The target was a bacterial toxin of the RelE/ParE family, from a type II toxin-antitoxin system. Its site consisted mainly of helical surface, mixing hydrophobic and acidic side chains, together with a short loop.

The target sequence was: MKYKILRTDKAEEQLREIIFYIADDSGDIDIALGYLDKIETAINRLQEFPESGSVPRYSILKKQGYRVVIVERHLVFYKINEADKLVIIYAIVDGRREYRNLI

The starting binder was an antibody Fv: VH: QVQLQQSGPELVRPGVSVKISCKGSGHIYKRELTHWVRQSHVKSLEWIGVIEAHYRYMNYNQRFKGKATMTVDKSSSTAYLELARLTSEDSAIYYCSRRRYSDGAPFAYWGQGTTLTVSS VL: DIMLTQSPLSLPVSLGDQASISCRSSQGLLNSDGNNNLEWYLQKPGQSPKLLIYKASNLYSGVPDRFSGSGSGTDFILKISRVEAEDLGVYYCFQSLGLQPTFGGGTKLEIK

In silico complex, binder last:
Amino acid sequence: MKYKILRTDKAEEQLREIIFYIADDSGDIDIALGYLDKIETAINRLQEFPESGSVPRYSILKKQGYRVVIVERHLVFYKINEADKLVIIYAIVDGRREYRNLI
Amino acid sequence: QVQLQQSGPELVRPGVSVKISCKGSGHIYKRELTHWVRQSHVKSLEWIGVIEAHYRYMNYNQRFKGKATMTVDKSSSTAYLELARLTSEDSAIYYCSRRRYSDGAPFAYWGQGTTLTVSS
Amino acid sequence: DIMLTQSPLSLPVSLGDQASISCRSSQGLLNSDGNNNLEWYLQKPGQSPKLLIYKASNLYSGVPDRFSGSGSGTDFILKISRVEAEDLGVYYCFQSLGLQPTFGGGTKLEIK
């Protein structure tokens, strides 16, 4: 049985910002859209393998029930609602920056 | 088999604005890009800009900043180009073109063109 | 802006001739993905442009294989092995490297 993927408005805006940055930095929107495909592919795998993500680096995030998928240099933070068979994407952030306040 | 239908020809006075539409035959795919291009006898083909419908990424040719405004309505599969403060130098055929992001071949579909004539 | 210079401006041919059209760029068109971001379009009288070639050498779906594209760096060529009447019109190259895409000035393929 597949889990349903939901994404918060915050995660959507963070993803939008990543796409804009890559498009402007590379000068090529197709490079940014290719990166979007990598992120969405990783997220979509959570439909069948919701527990495949890693444990967060910071113990506070672990205690809050977050899991993480790493896509190149970005971290996709999510939680599993087992009762409703939901995977909820809460944040997508640059793993090289201080991101605890962005989740 | 994607079809792009543009709004009809426009004859307008200088100083007004016009809004040209470009309607697709289906829904706008995520990662589809709408480009706007104009063609005049003097300057041939000029790229105006590109808009991505889902995240609203936009990139304008510097020469058209302040002149052109691109928008999109995903529910009607329609992209719009608004041109402001028209002068006779804006008289041209305006085309929309759509392409899908792909590692393979792009889908490059063109509208039939919208002739804009700005009378003196 | 990256300037694209096409030559010749006009190319008179007989049907069945081979034709070559040149596009020269003011700088290299190689993208970070390893592709040359150059496209070729044909515009027939009274019609919108149609895509022929993308990424310098890839034939777009439905385009006859008598069309081919080649080149790298700053110099690109479109070839037609045997010109047919439906090939007549104006050919444009187009580059999409960076934030300011540009077109070439066009090459008119016409009957002698």

Binder residues are marked HC or LC, for heavy or light chain, unmarked residues are the target's, and numbering is sequential along each chain. Every verdict on binding came from a computed assessment of a predicted structure, and none from measurement.

The first candidate had phenylalanine in place of HC Thr34 and histidine in place of LC Pro101, neither of which had steadily touched the target. It ranked better than the start and became the incumbent, the design on which further mutations were made. The new residues made no steady contact either, although HC Tyr57 now rested against Asp24, so the benefit was presumably indirect.

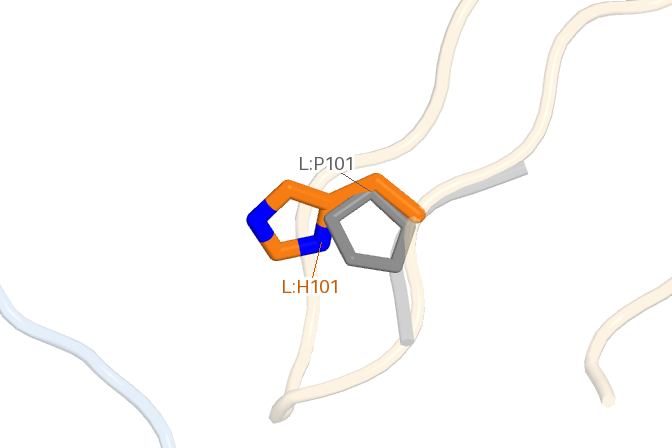
Histidine (orange) in place of LC Pro101 (gray), with no target residue (blue in other close-ups) near enough to draw. Dashes in these pictures mark polar contacts in a single prediction; only those that persist from model to model count as bonds in the text.

Next came threonine in place of LC Ser32, which grazed Ile31, and valine in place of LC Gly98, whose backbone hydrogen-bonded to that of Gly27. Predicted binding was greatly reduced. No reliable pose emerged, perhaps because valine crowded the close approach between the backbones.

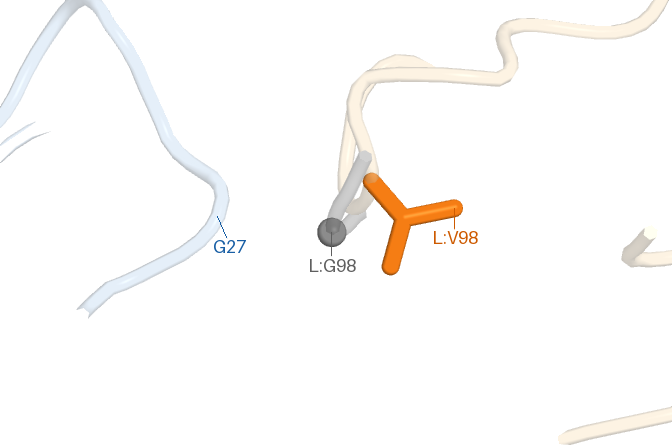
Valine in place of LC Gly98, beside target Gly27.

Another candidate put arginine in place of HC Tyr101, which lay against Asp30, Leu33 and Gly34, and glutamine in place of LC Leu99, which touched Gly27. It ranked worse and was dropped. The arginine formed salt bridges with Asp30 and Asp37, and the glutamine hydrogen-bonded to the Asp24 backbone, but these polar gains may not have repaid the lost packing.

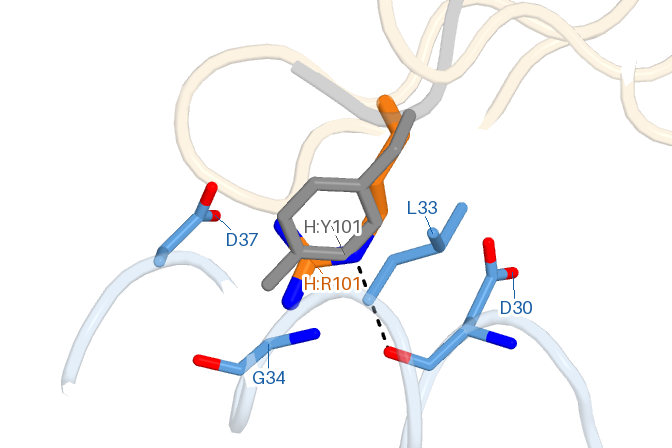
Arginine in place of HC Tyr101, with target Asp30, Leu33, Gly34 and Asp37.

Isoleucine then went in place of HC Glu52, leucine in place of LC Asn37, and phenylalanine in place of LC Leu97. In the incumbent, the first had brushed Leu33, the second had brushed Asp28, and the third had no steady partner. Predicted binding was improved, and all three were kept.

The pose shifted, with HC Ile52 against Phe20, Ile29 and Leu33, LC Leu37 against Asp28, and LC Phe97 against Gly27. Removing a charge beside a hydrophobic patch plausibly helped, though no mutation was tested alone.

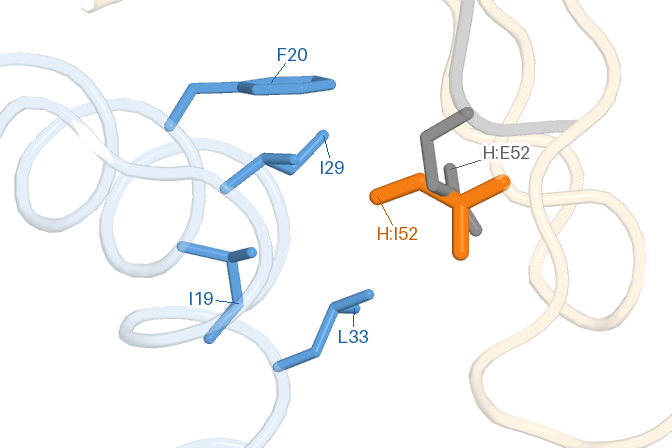
Isoleucine in place of HC Glu52, with target Ile19, Phe20, Ile29 and Leu33.

The following candidate carried valine in place of HC Leu33, which contacted Ile29 and Leu33; proline in place of HC Tyr57, which hydrogen-bonded to Glu12 and leaned on Arg16 and Phe20; and tryptophan in place of HC Tyr101, which touched Asp30. The set was predicted to diminish binding. Tryptophan still met Asp30, but valine and proline scarcely reached the target, suggesting that the hydrophobic patch was less well covered.

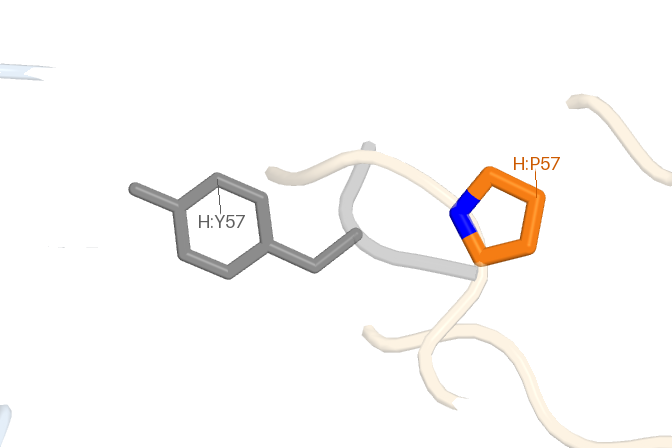
Proline in place of HC Tyr57, with the old binder laid onto the new pose and no target residue near enough to draw.

Histidine in place of HC Tyr55 was tried with phenylalanine in place of HC Tyr57, aspartate in place of HC Asn59, and glycine in place of HC Tyr101. The originals had touched, respectively, Leu36 and Glu40; Glu12, Arg16 and Phe20; Phe20; and Asp30. This candidate ranked far worse. Both new rings stayed engaged, but aspartate lost Phe20 and glycine hardly reached Asp30, losses that may have contributed.

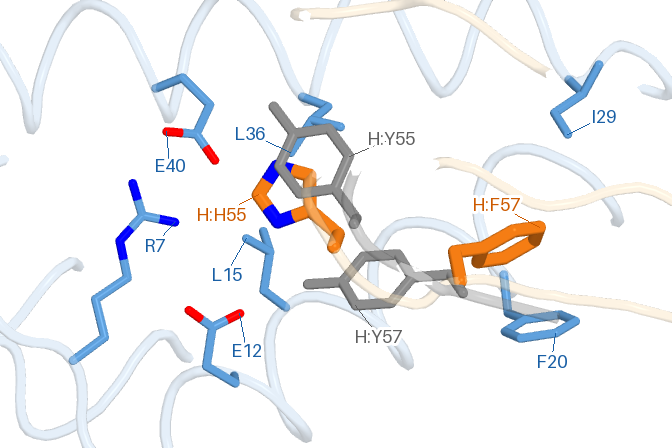
Histidine in place of HC Tyr55 and phenylalanine in place of HC Tyr57, with target Phe20, Ile29, Leu36 and Glu40.

Then came histidine in place of HC Tyr57, the partner of Glu12, Arg16 and Phe20, and phenylalanine in place of LC Asp33, which rested on Ile31. Predicted binding was sharply reduced. Phenylalanine retained Ile31, but histidine held only Arg16, and HC Lys30 lost its salt bridge to Glu40. The smaller, more polar ring was probably a poor match for Phe20.

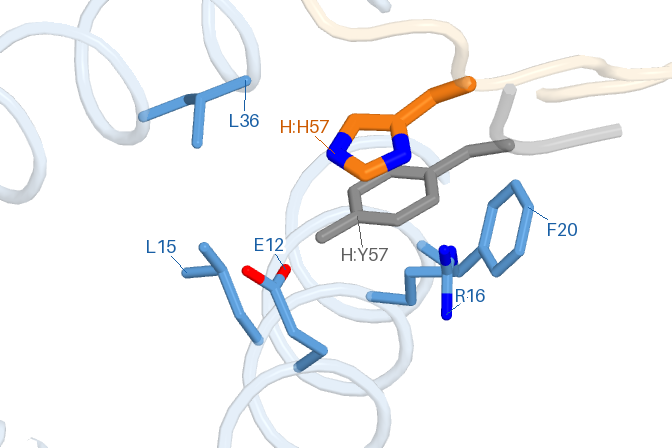
Histidine in place of HC Tyr57, with target Glu12, Arg16 and Phe20.

Methionine in place of that same HC Tyr57 was combined with tyrosine in place of HC Leu33, which met Ile29 and Leu33, and histidine in place of LC Leu37, which met Asp28. The combination ranked far worse. It could not be placed on the target with confidence, so no contacts explained the result.

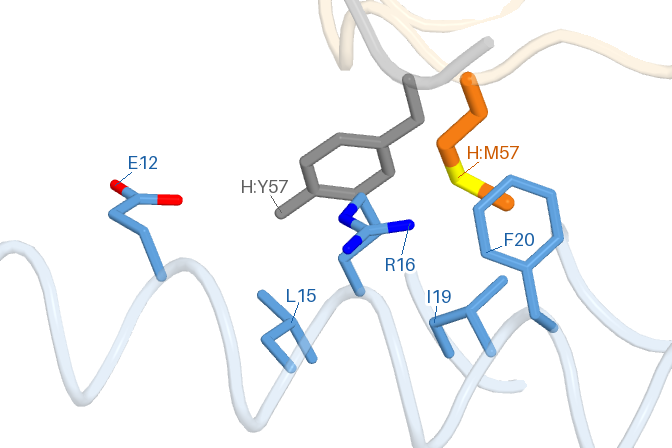
Methionine in place of HC Tyr57, with target Glu12, Arg16, Ile19 and Phe20.

The next candidate had histidine in place of HC Arg31, which formed a salt bridge with Asp37 and touched Leu33 and the Asp30 backbone. It also had isoleucine in place of HC Leu33, arginine in place of HC Tyr101, and phenylalanine in place of LC Leu99, which between them had covered Ile29, Leu33, Asp30 and Asp24. These mutations were predicted to diminish binding greatly.

In a shifted pose, histidine hydrogen-bonded to Asp37 and the new arginine took over the salt bridge. Phenylalanine gained packing, but isoleucine barely made contact, and HC Tyr57 lost Glu12 and Arg16. The rearrangement apparently cost more than it supplied.

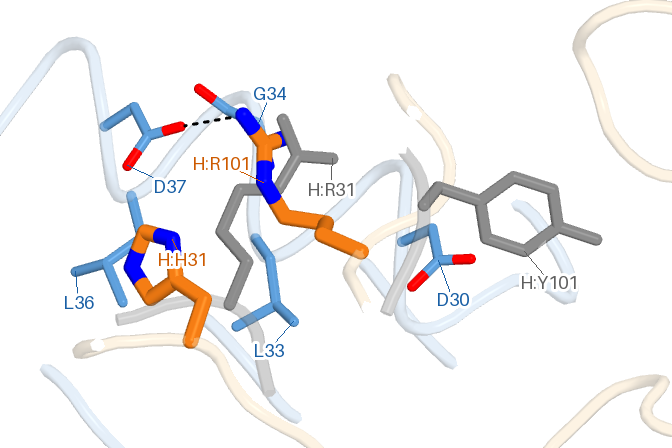
Histidine in place of HC Arg31 and arginine in place of HC Tyr101, with target Asp30, Leu33 and Asp37.

Alanine was put in place of HC Lys30, which paired with Glu40; valine in place of HC Tyr57, still on Glu12, Arg16 and Phe20; and threonine in place of LC Ser32, which shared a backbone hydrogen bond with Ser26. Predicted binding was essentially unchanged, and the incumbent stayed. Valine kept Arg16 and Phe20, threonine kept Ser26, and HC Tyr55 gained Ile19 and Leu33, possibly offsetting the lost polar bonds.

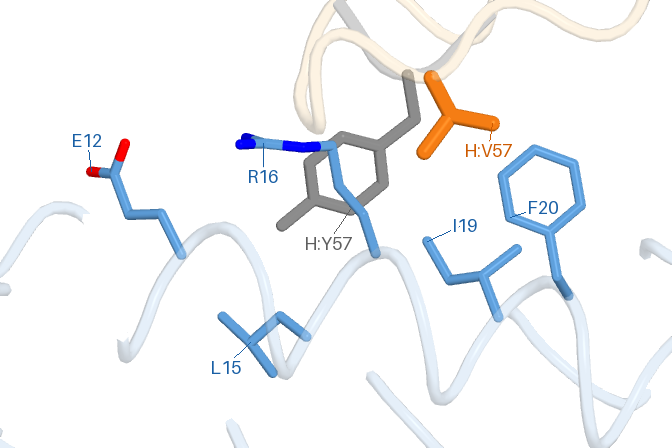
Valine in place of HC Tyr57, with target Glu12, Arg16 and Phe20.

A light-chain candidate placed arginine in place of LC Asn31, which hydrogen-bonded to Asp28 and touched Ile31, and alanine in place of LC Gly98, the backbone partner of Gly27. It ranked far worse. No dependable pose was found, and either larger residue might have crowded the target's loop.

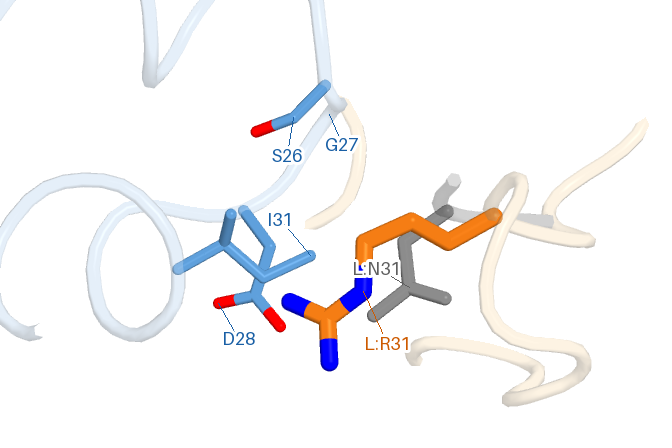
Arginine in place of LC Asn31, laid onto the earlier pose, with target Ser26, Gly27, Asp28 and Ile31.

Those partners of Asp28 and Gly27 changed again, with lysine in place of LC Asn31 and serine in place of LC Gly98, alongside tyrosine in place of HC Ile52, which contacted Phe20, Ile29 and Leu33. Predicted binding was greatly reduced, and the pose was uncertain. Every replacement of LC Gly98 had ended this way, which suggested a need for glycine, although other mutations always came with it.

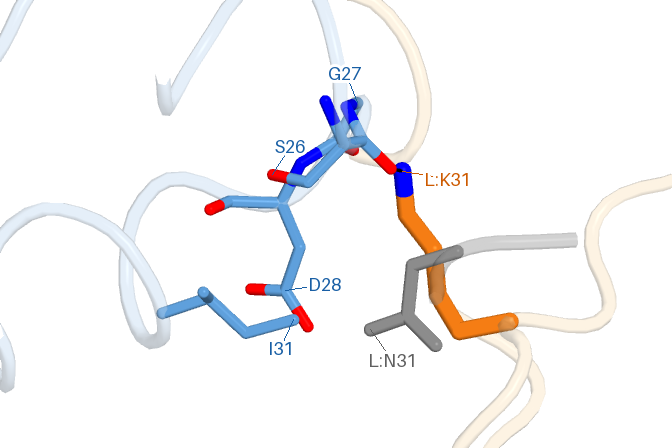
Lysine in place of LC Asn31, with target Ser26, Gly27, Asp28 and Ile31.

Aspartate in place of HC Glu32, which had no steady contact, was paired with phenylalanine in place of HC Tyr57, which touched Glu12, Arg16 and Phe20. The pair was predicted to boost binding and was carried forward.

Aspartate remained unengaged, while phenylalanine gave up the Glu12 hydrogen bond and lay against Arg16, Ile19 and Phe20. Nearby, HC Lys30 paired with Asp37, HC His54 hydrogen-bonded to Glu40, and the HC Tyr55 backbone bonded to Arg16. A nonpolar ring seemed to suit this patch, so its earlier poor showing probably reflected the accompanying mutations.

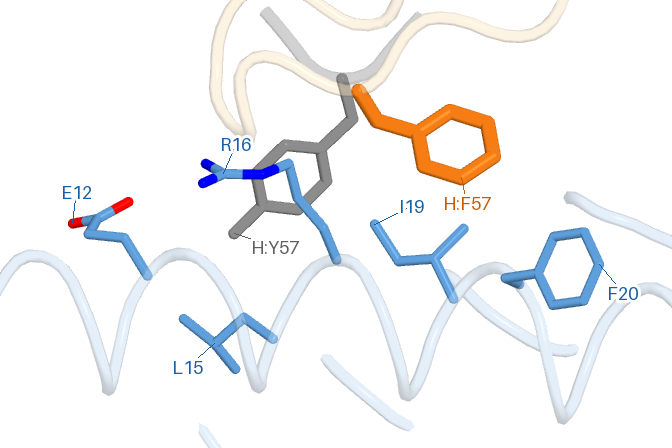
Phenylalanine in place of HC Tyr57, with target Glu12, Arg16, Ile19 and Phe20.

Leucine then went in place of LC Asn31, the partner of Asp28 and Ile31, and threonine in place of LC Ser32, the partner of Ser26. The candidate ranked far worse. Leucine touched Gly27 and Asp28 without the hydrogen bond, and threonine had no steady contact. Since threonine had been tolerated in one earlier combination, losing the asparagine was the likelier cause.

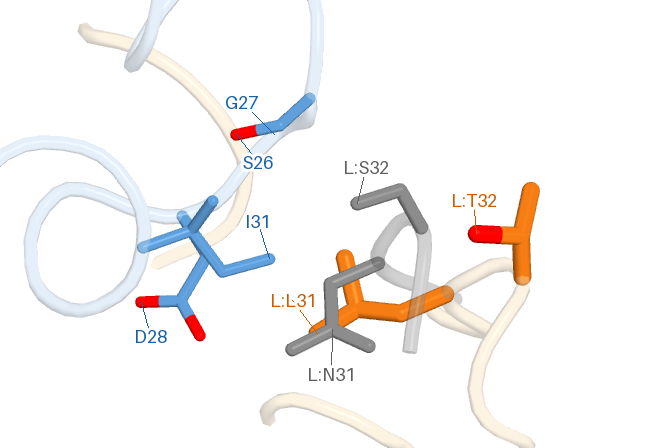
Leucine in place of LC Asn31 and threonine in place of LC Ser32, with target Ser26, Gly27, Asp28 and Ile31.

Another candidate had arginine in place of HC Lys30, which paired with Asp37, and glutamate in place of LC Asp33, which touched Ile31. It added proline in place of HC Ala53 and glutamine in place of HC Ser102, both without steady contacts. Predicted binding was improved, making this the incumbent. Arginine kept the salt bridge and also pressed against Glu40, glutamate stayed on Ile31, and the other two remained unengaged. Arginine's broader reach may have helped, but its share could not be separated.

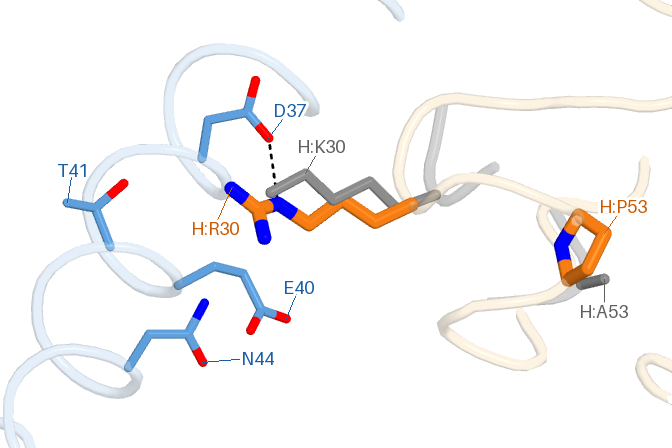
Arginine in place of HC Lys30 and proline in place of HC Ala53, with target Asp37, Glu40, Thr41 and Asn44.

That candidate was the best overall, ranking far better than the start, with a confidently predicted interface. Its sequence was: VH: QVQLQQSGPELVRPGVSVKISCKGSGHIYRRDLFHWVRQSHVKSLEWIGVIIPHYRFMNYNQRFKGKATMTVDKSSSTAYLELARLTSEDSAIYYCSRRRYQDGAPFAYWGQGTTLTVSS VL: DIMLTQSPLSLPVSLGDQASISCRSSQGLLNSEGNNLLEWYLQKPGQSPKLLIYKASNLYSGVPDRFSGSGSGTDFILKISRVEAEDLGVYYCFQSFGLQHTFGGGTKLEIK

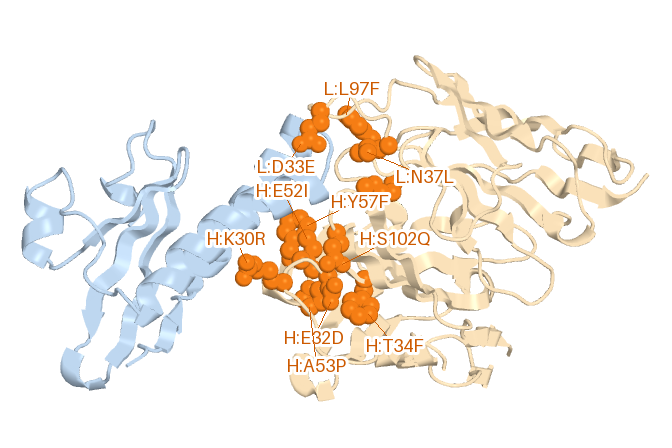
The final complex, with the target pale blue, the binder pale orange, and side chains that differ from the start as orange spheres.

Along the target's acidic helix, the predictions favored arginines at HC positions 30 and 31 for Asp37, hydrogen bonds from HC His54 and HC Tyr55 to Glu40, and HC Tyr101 against Asp30. Over the hydrophobic surface, they favored aromatic or aliphatic side chains: HC Tyr55 on Leu15, Ile19, Leu33 and Leu36, HC Phe57 on Ile19 and Phe20, HC Ile52 on Leu33, and LC Leu99 on Phe20, Ala23 and Ile29.

Around the loop, they favored small hydrogen-bonding residues, namely LC Asn31 for Asp28, LC Ser32 for Ser26 and LC Gly98 for Gly27, flanked by LC Leu37 and LC Phe97. Although mutations always came in groups, the predictions argued against enlarging LC Gly98, replacing LC Asn31, putting proline or histidine at HC position 57, or trading the ring of HC Tyr101 for another positive charge.